# Design review: a helical minibinder for a Bacillales RNase H type-1 domain-containing protein

The target, an RNase H type-1 domain-containing protein from Bacillales: MKYRIEWVYLTKKKAEAVLSSDFITLNEAIIFAEDFLNTGRVKELTFFSEDDQSWTLKELKKLTEILVDEPHDVVAYFDGGFQKHTGDAGYGVVIYFTQNKMRYRIRMNEKVEGLDSNNEAEYAAIAYLVEVLHDNGISKQSVIFKGDSQVVLNQLSGEWPCYEEEFNKWLDKIEGRLAELKIKPIYEAIPRKDNDEADKLATQAINGIQINSKSMISEEK

The starting minibinder, 67 residues long: PSVPALQEQFKDGATMSERAALLRWVDAEVADYLENKGAMSPGERARRMERLRQLTELFKSLLAQHD

The predicted pose of the binder on its target:
């Protein structure tokens, strides 16, 4: 949710003006508010969320304290691999998120049998990713999904039709599960070269190498 | 869940985790409203805005209890 600042500005001679910002993020609103207070020219600061509710600076600061310990700023990569000669498939997923001011990375894969094509493996991989998100306490927020299948991502976003009944069942399952979890997906098609880690994990799964790890990769400020 | 049910559930306060869940719920309700309001009737928009107002007031009351 974004916020607009209203600043009742006081000059040294006690003239007043109401200054108004664009809608900005919670963290930006706090940064600007502290800077404004440092001028000594604030009669009043009020904050308005996009639904036209008013907030105080104290309330906005408490919001940041509440959100720090939940997983957020989630970016997830997926890839599905398929070997024509064996019919073996594998899923690779890489999930980045922030929690308690720390950036984490999850790497998981899974081997699967009984899929019929590389496209089916891509649908199944994102379905698997959604369950991994749930298992890691990620719900009720926007999540960025990155993969190299333009077809699957454009069908999920509703930009392209899907006429294959079998693939529509996958799309319905994925969309239904996201709705249950209250996840708002943001789909980004990326070049294959930018999806190397998810691709490697999918290939490792096909080759019987199981990966399941969570690591801290940096401190967030 | 209805706003009266949430009010009863949290009448004695909320944990930090419960507050985070409620805040994320409020954010999701706002985002859904903003995305879909163009397809709503005026009556539907008014009902959704009143629900958002009531959820926000409930959440603010829970914030104040830790002061």
């Amino acid at each position: 949710m974004k916020y607009r600042i209203e600043w009742v500005y006081l000059t040294k001679k006690k003239a007043e003006a109401v200054l108004s910002s664009d809608f900005i993020t919670l963290n930006e609103a706090i940064i600007f508010a502290e800077d404004f207070l440092n001028t000594g020219r604030v009669k009043e600061l009020t904050f308005f969320s996009e639904d036209d509710q008013s907030w105080t600076l104290k309330e906005l600061k408490k919001l940041t304290e509440i959100l720090v310990d939940e997983p957020h700023d989630v970016v997830a990569y997926f890839d599905g691999g398929f070997q024509k000669h064996t019919g073996d498939a594998g899923y690779g997923v890489v999930i980045y998120f922030t929690q308690n001011k720390m950036r984490y990375r999850i790497r998981m894969n899974e081997k699967v049998e009984g899929l019929d094509s590389n496209n089916e493996a891509e649908y199944a991989a994102i379905a698997y990713l959604v369950e991994v998100l749930h298992d890691n306490g990620i719900s009720k927020q926007s999540v960025i999904f990155k993969g190299d299948s333009q077809v699957v991502l454009n069908q999920l976003s509703g930009e392209w039709p899907c006429y294959e009944e079998e693939f529509n069942k996958w799309l319905d399952k994925i969309e239904g599960r996201l709705a249950e979890l209250k996840i708002k997906p943001i789909y980004e098609a990326i070049p294959r070269k930018d999806n190397d880690e998810a691709d490697k994990l999918a290939t490792q799964a096909i080759n019987g190498i199981q990966i399941n790890s969570k690591s801290m990769i940096s401190e967030e400020k | 869940p209805s706003v009266p049910a949430l009010q009863e559930q949290f009448k004695d306060g909320a944990t930090m985790s419960e507050r985070a869940a409620l805040l994320r719920w409020v954010d999701a309700e706002v985002a859904d409203y903003l995305e879909n309001k163009g397809a709503m009737s005026p009556g539907e928009r008014a009902r959704r805005m009143e629900r958002l107002r009531q959820l926000t007031e409930l959440f603010k009351s829970l914030l104040a209890q830790h002061d």

The site centres on a target helix carrying E59, K62, L63, I66 and L67, and a strand carrying Q53, S54 and W55. Target loops add M1, E50, D51, E70 and P71. From binder helix 2, M16 and L23 lie against the target helix, while D27, V30 and L34 meet the loops. From binder helix 3, T56, F59 and K60 gather around target W55. Both chains have a leucine at position 63.

Every structure and effect on binding described here is computed, so each is a plausible estimate with no measurement behind it. Each variant is built on and compared with the working design, the best sequence so far, which is initially the starting one.

## K to Y at position 60

Mutating K to Y at position 60 is predicted to diminish binding sharply. The binder's lysine lies against target W55 and E59, hydrogen bonds to the S54 backbone and forms a salt bridge with E59. The variant cannot be placed reliably on the target, perhaps because a rigid ring cannot reproduce the lysine's flexible polar reach. K60 stays.

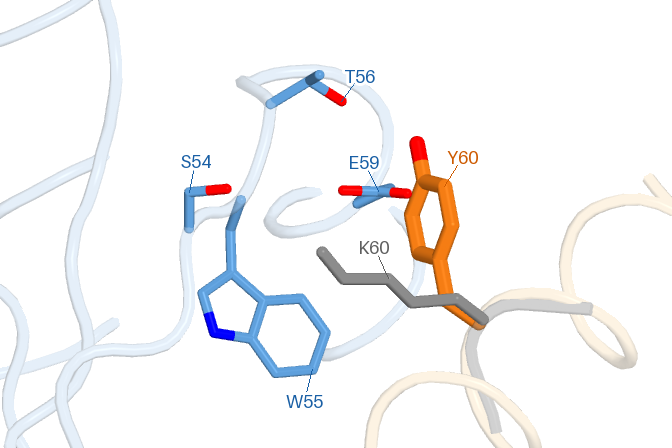
K to Y at position 60, overlaid on the earlier pose, with the old side chain gray, the new one orange and target S54, W55 and E59 blue. Throughout, dashed lines are the polar contacts of just the one model drawn; the text goes by what most predictions agree on, which may be fewer bonds.

## R to N at position 53

Predicted binding is about the same with R to N at position 53. The arginine rests on target Q53, and the asparagine hydrogen bonds to it instead. Binder K60 also loses its salt bridge to target E59, so these changes either offset each other or matter little. The mutation is not kept.

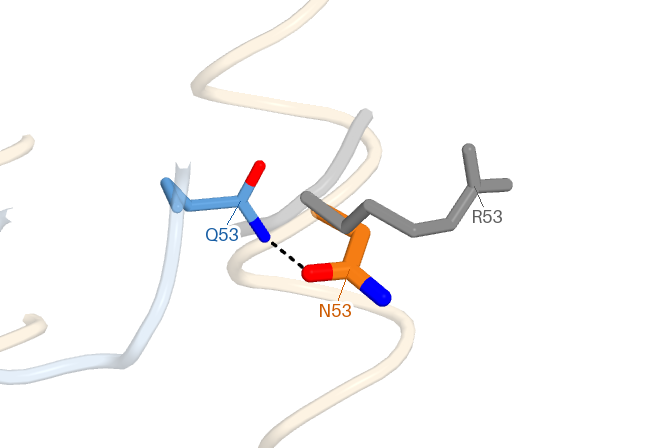
R to N at position 53, beside target Q53.

## R to W at position 19 and T to L at position 56

Together, R to W at position 19 and T to L at position 56 are expected to hurt badly. Binder R19 only grazes target I66, whereas T56 sits against target Q53 and W55. No dependable complex emerges for the variant, which is dropped. Leucine may crowd the target strand, but the bulky tryptophan could also be responsible.

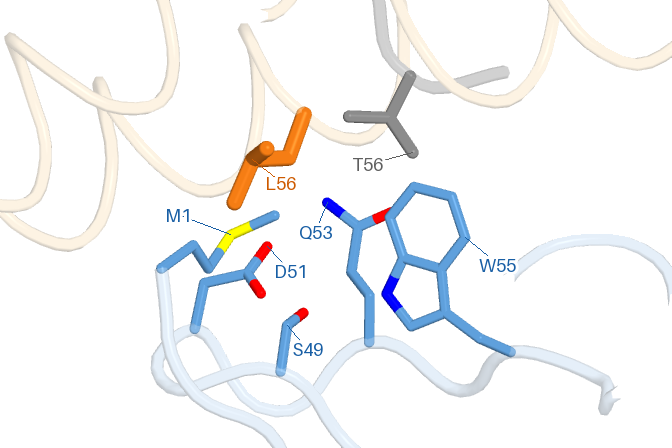
T to L at position 56, among target M1, D51, Q53 and W55.

## L to V at position 34 and K to M at position 60

With L to V at position 34 and K to M at position 60, predicted binding is far weaker. Binder L34 contacts target E50 in the working design, while the variant's contacts are uncertain. Methionine is flexible like lysine but cannot donate a hydrogen bond to target S54, a possible cause that cannot be separated from the valine's effect. Neither is retained.

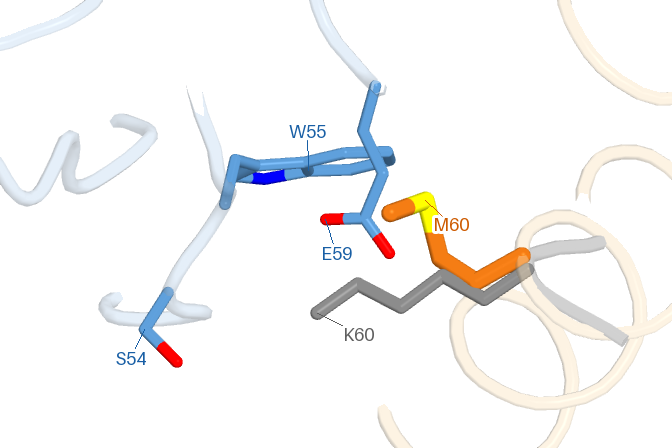
K to M at position 60, overlaid on the earlier pose near target S54, W55 and E59.

## L to K at position 34 and K to Y at position 60

Pairing L to K at position 34 with K to Y at position 60 is predicted to diminish binding greatly. A lysine near target E50 could in principle form a salt bridge, but the variant has no reliable placement in which to judge this. The tyrosine is already damaging alone, and K34 does not rescue it. The working design stands.

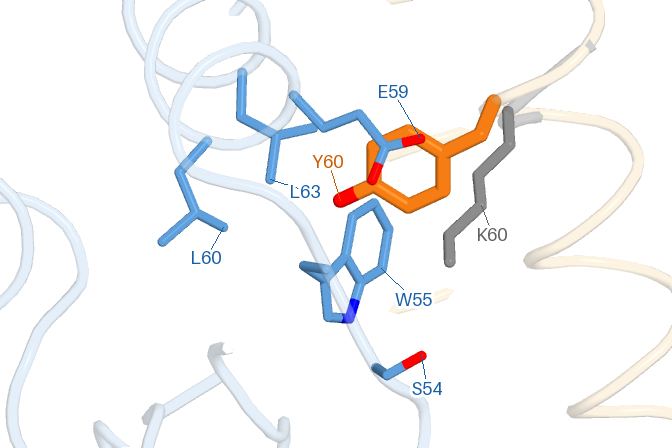
K to Y at position 60, overlaid on the earlier pose with target S54, W55, E59, L60 and L63.

## S to A at position 17

S to A at position 17 leaves predicted binding essentially unchanged. The serine only brushes target E70, and the alanine makes no consistent contact, which suggests a peripheral position. Binder V30 also loses contact with target M1 at no evident cost. S17 remains.

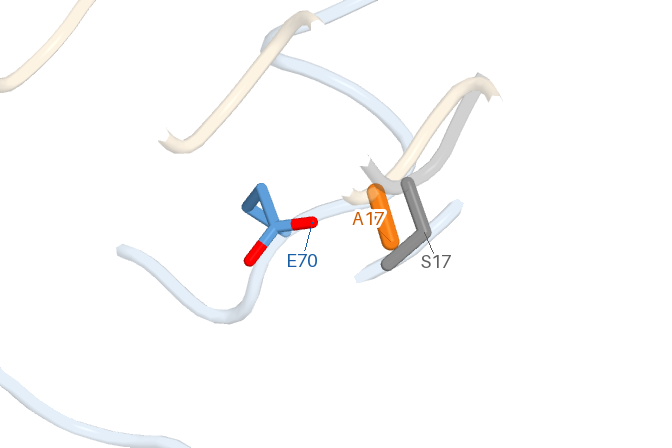
S to A at position 17, near target E70.

## H to M at position 66

Mutating H to M at position 66 is predicted to boost binding greatly. The histidine, at the end of binder helix 3, scarcely reaches target K62. The methionine lies against target K62, E65 and I66 and makes a backbone hydrogen bond with K62. Its flexible, nonpolar side chain probably suits the surface formed by the isoleucine and the carbon stems of its charged neighbours. This variant becomes the working design.

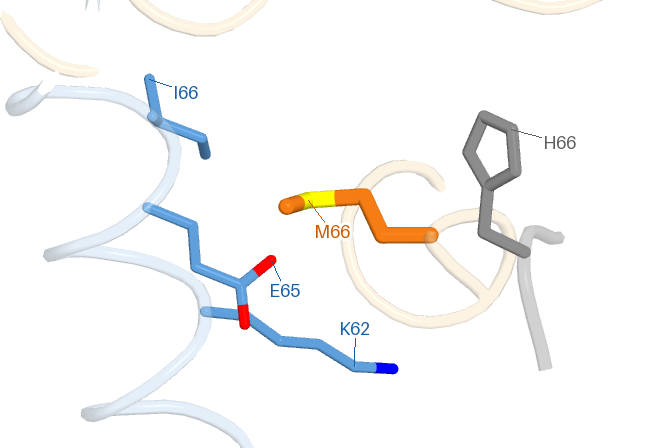
H to M at position 66, with target K62, E65 and I66.

## R to M at position 24 and L to Y at position 63

Predicted binding is much weaker after R to M at position 24 and L to Y at position 63. In the working design, R24 contacts target K140 and hydrogen bonds to its backbone, while binder L63 nestles against target E59, K62 and L63. The variant yields no trustworthy complex and is set aside. Tyrosine may be too large for that space, and methionine lacks arginine's hydrogen bond donors, so either could contribute.

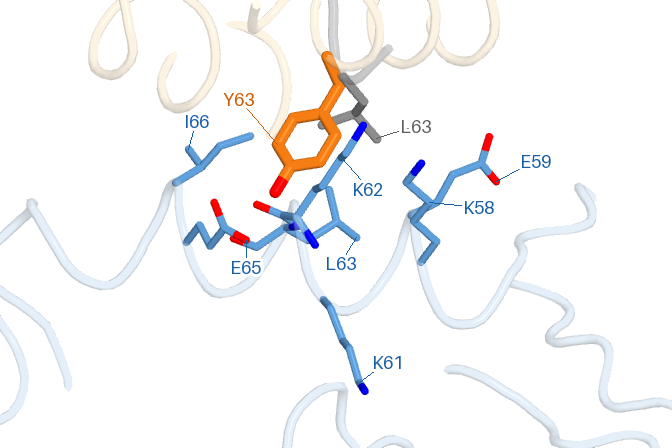
L to Y at binder position 63, overlaid on the earlier pose beside target E59, K62, L63 and I66.

## M to K at position 49

M to K at position 49 is expected to make little difference. The methionine skims target D51, and the lysine forms a salt bridge with target D52. The charge suits this acidic loop, but the cost of shedding water may cancel the attraction. The working design keeps M49.

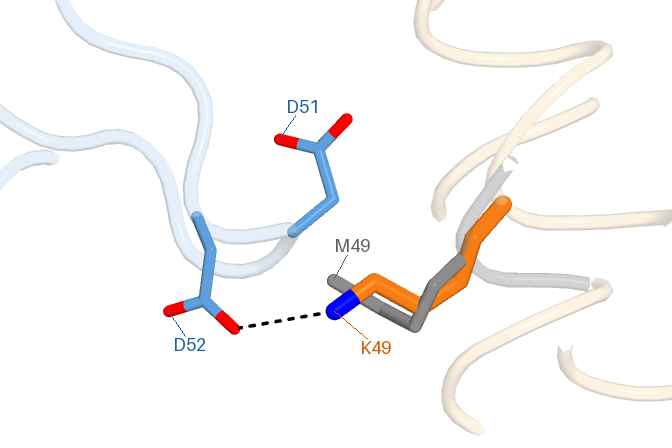
M to K at position 49, near target D51 and D52.

## M to P at position 16 and R to A at position 24

The combination of M to P at position 16 and R to A at position 24 is expected to hurt. Binder M16 rests on target I66, whereas proline has no lasting contact. A24 still touches target K140 and hydrogen bonds to it through the backbone. Uncovering I66 is therefore a plausible cause, though the mutations are not tested separately. Both are discarded.

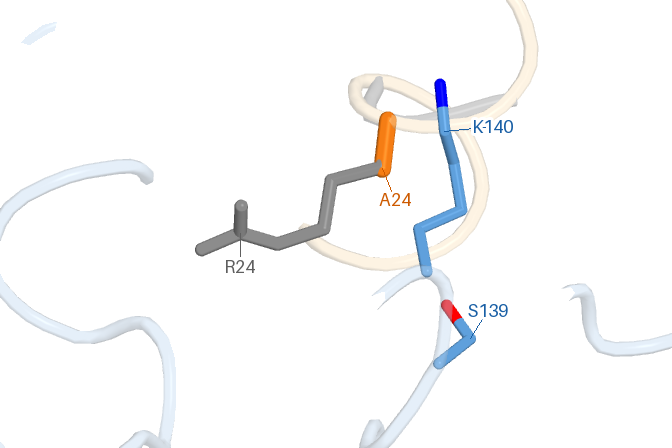
R to A at position 24 near target S139 and K140, with the old binder overlaid on the new pose.

## M to R at position 16 and M to D at position 66

With M to R at position 16 and M to D at position 66, predicted binding is weaker. Binder R16 trades contact with target I66 for a salt bridge to D69, and binder D66 loses the methionine's hold on target K62, E65 and I66. The new ion pair apparently cannot replace nonpolar packing around I66. Both methionines stay.

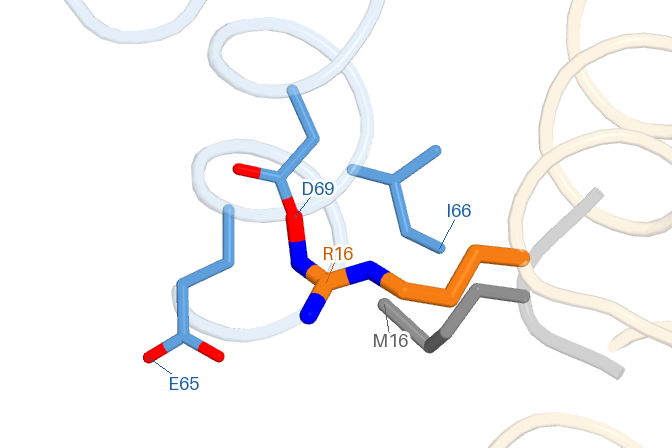
M to R at position 16, with target E65, I66 and D69.

## L to Y at position 23 and L to I at position 52

Predicted binding is stronger with L to Y at position 23 and L to I at position 52. The tyrosine keeps leucine's contacts with target L63 and L67, extends to M1 and hydrogen bonds to Y3. Binder position 52 only grazes target D51 with either side chain.

Elsewhere, binder D27 gains a hydrogen bond to the target M1 backbone and binder M49 settles against target D51, while the two L63 residues lose contact. Tyrosine seems the likelier contributor, offering a ring for the hydrophobic patch and a hydroxyl for its edge, but no variant isolates it. Both mutations enter the working design.

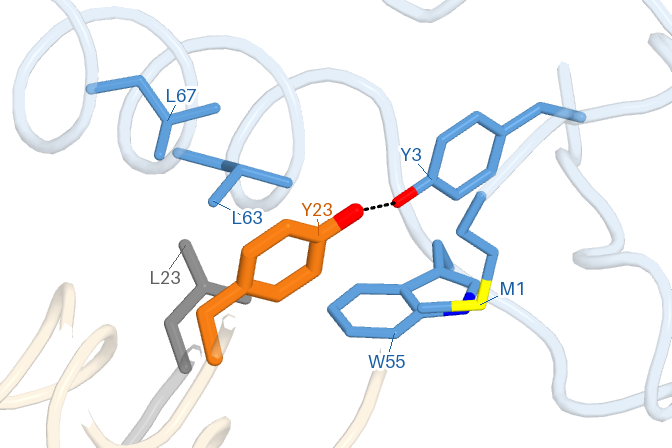
L to Y at position 23, among target M1, Y3, W55, L63 and L67.

## A to L at position 21 and F to W at position 59

A to L at position 21 with F to W at position 59 is predicted to diminish binding severely. Binder A21 lightly touches target K140, and the leucine finds no consistent partner. Tryptophan keeps phenylalanine's contacts with target W55 and L63 but loses I66. Binder R24 also loses its packing against K140, while I52 gains some against target D51. The larger ring may fit poorly between the chains, although these contacts do not fully explain so large a drop. Neither mutation is kept.

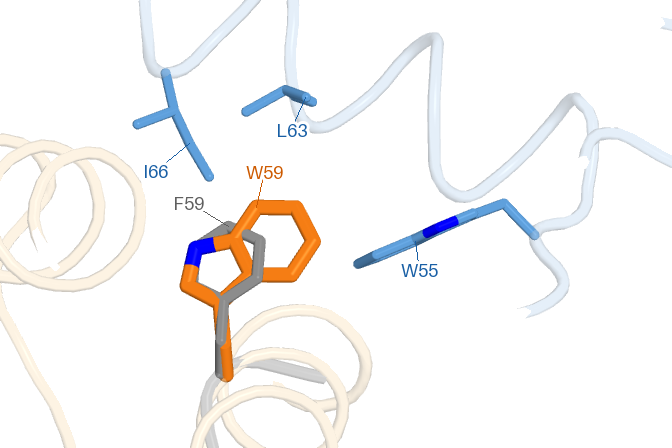
F to W at position 59 near target W55, L63 and I66, with the old binder overlaid on the new pose.

## D to E at position 27 and F to L at position 59

Together, D to E at position 27 and F to L at position 59 are expected to help. Glutamate preserves aspartate's packing against target M1 and the hydrogen bond to its backbone. Leucine keeps target W55 but gives up L63 and I66.

Neighbouring contacts rearrange: binder M16 adds target E65, binder A20 moves from target E70 to I66, and binder L63 exchanges target E59 for target L63. A smaller residue at 59 may let the helices seat better, consistent with the tryptophan result, but glutamate's longer reach could matter too. Both are carried forward.

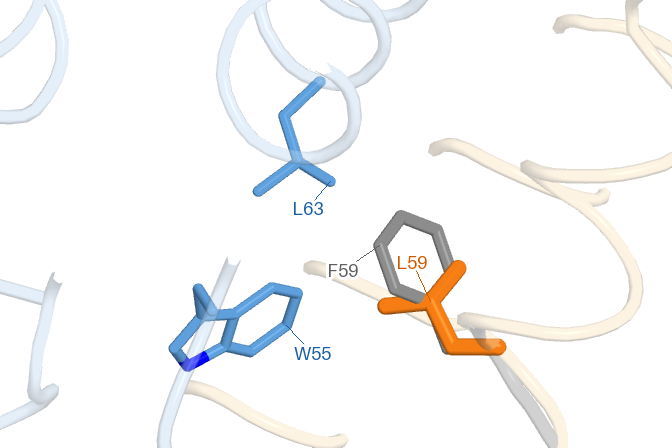
F to L at position 59 near target W55 and L63, with the old binder overlaid on the new pose.

## R to Y at position 24 and V to M at position 30

Predicted binding is far weaker with R to Y at position 24 and V to M at position 30. Binder R24 now only skirts target L67, E70, P71, H72 and Q141, whereas tyrosine presses on L67. Methionine adds target E50 to valine's contacts with M1 and D51.

The binder shifts, and helix 3 gains contacts with target D51 and Q53. However, binder A20 leaves target I66, and Y23 loses both target M1 and the hydrogen bond to Y3. The added bulk may lever helix 2 away from more valuable contacts. The variant is dropped.

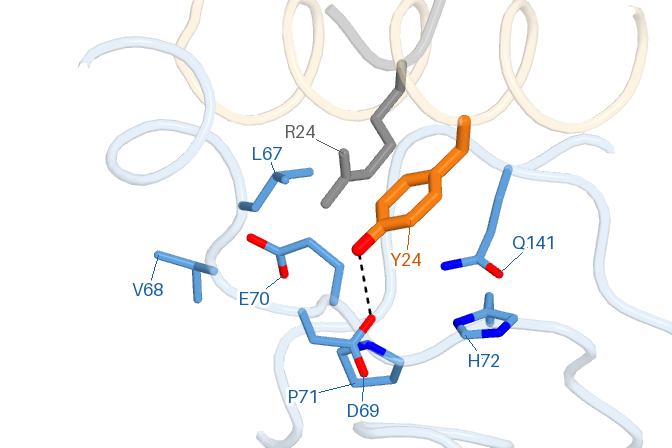
R to Y at position 24, with target L67, E70, P71, H72 and Q141.

## M to I at position 16 and A to Q at position 28

M to I at position 16 with A to Q at position 28 has little effect on predicted binding. Isoleucine loses target E65 but still covers I66, unlike the proline and arginine tried here, which suggests that I66 is the more useful contact. Binder position 28 has no regular target partner in either form. Neither mutation is adopted.

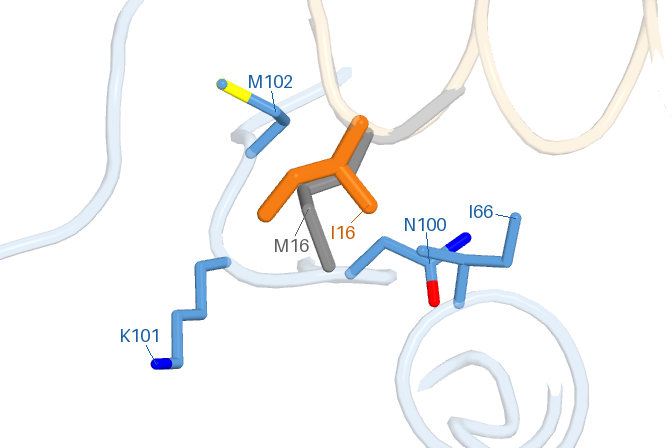
M to I at position 16 near target I66, N100, K101 and M102, with the old binder overlaid on the new pose.

## R to Y at position 53 and K to Q at position 60

Predicted binding holds roughly steady with R to Y at position 53 and K to Q at position 60. Tyrosine rests on target Q53 as arginine does. Glutamine keeps lysine's contacts with target W55 and E59 and its hydrogen bond to the S54 backbone, and adds a hydrogen bond to E59. Binder L63 also regains target E59. Set beside the tyrosine and methionine variants of the starting design, this suggests that position 60 needs a flexible hydrogen bond donor more than a charge. The working design is unchanged.

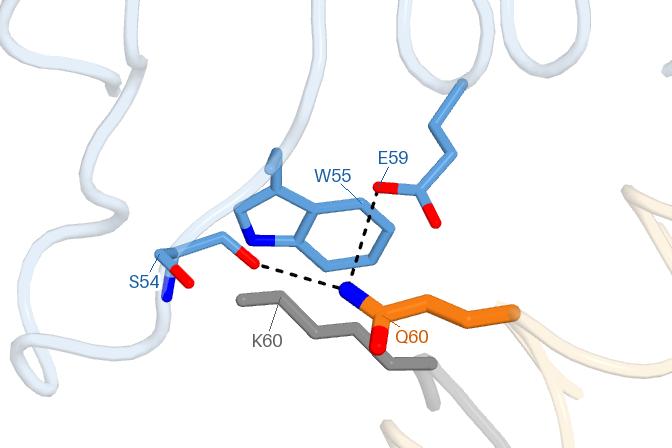
K to Q at position 60, with target S54, W55 and E59.

## The resulting design

The best design overall: PSVPALQEQFKDGATMSERAALYRWVEAEVADYLENKGAMSPGERARRMERIRQLTELLKSLLAQMD

It carries L to Y at position 23, D to E at position 27, L to I at position 52, F to L at position 59 and H to M at position 66. Its predicted binding is far stronger than the starting design's, and its interface is modelled with confidence.

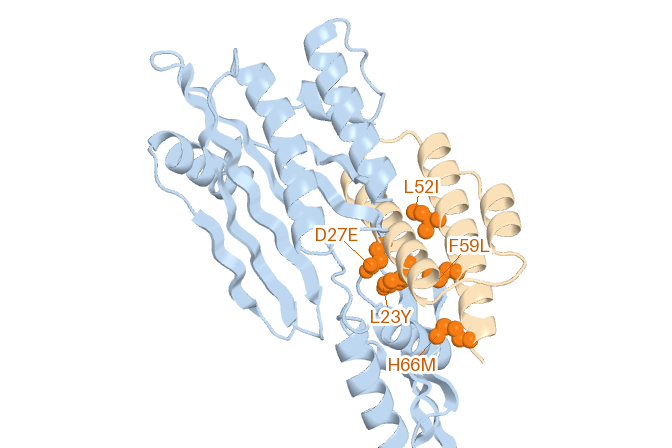
The final complex, with the target pale blue, the binder pale orange and side chains that differ from the start as orange spheres.

## What this target wants from a binder

The predictions favor nonpolar cover around target I66. Methionine at binder position 66 has the clearest support, and methionine or isoleucine serves at 16. Against target W55, they favor a modest hydrophobic residue at 59, such as leucine, and lysine or glutamine at 60 to reach the target S54 backbone. Around target M1, they favor binder Y23, which also bonds to target Y3, and E27. The evidence for Y23, E27 and L59 comes only from paired mutations.

Binder T56 and L63 also sit in the main interface and are sensible to retain, while positions 17, 28, 49 and 53 tolerate the substitutions tried. The predictions argue against tyrosine at 60 and, less directly, against methionine there or added bulk at 24, 30, 56, 59 and 63. New salt bridges to the acidic loops show no predicted benefit in these variants, so close nonpolar fit and well-placed hydrogen bonds deserve priority.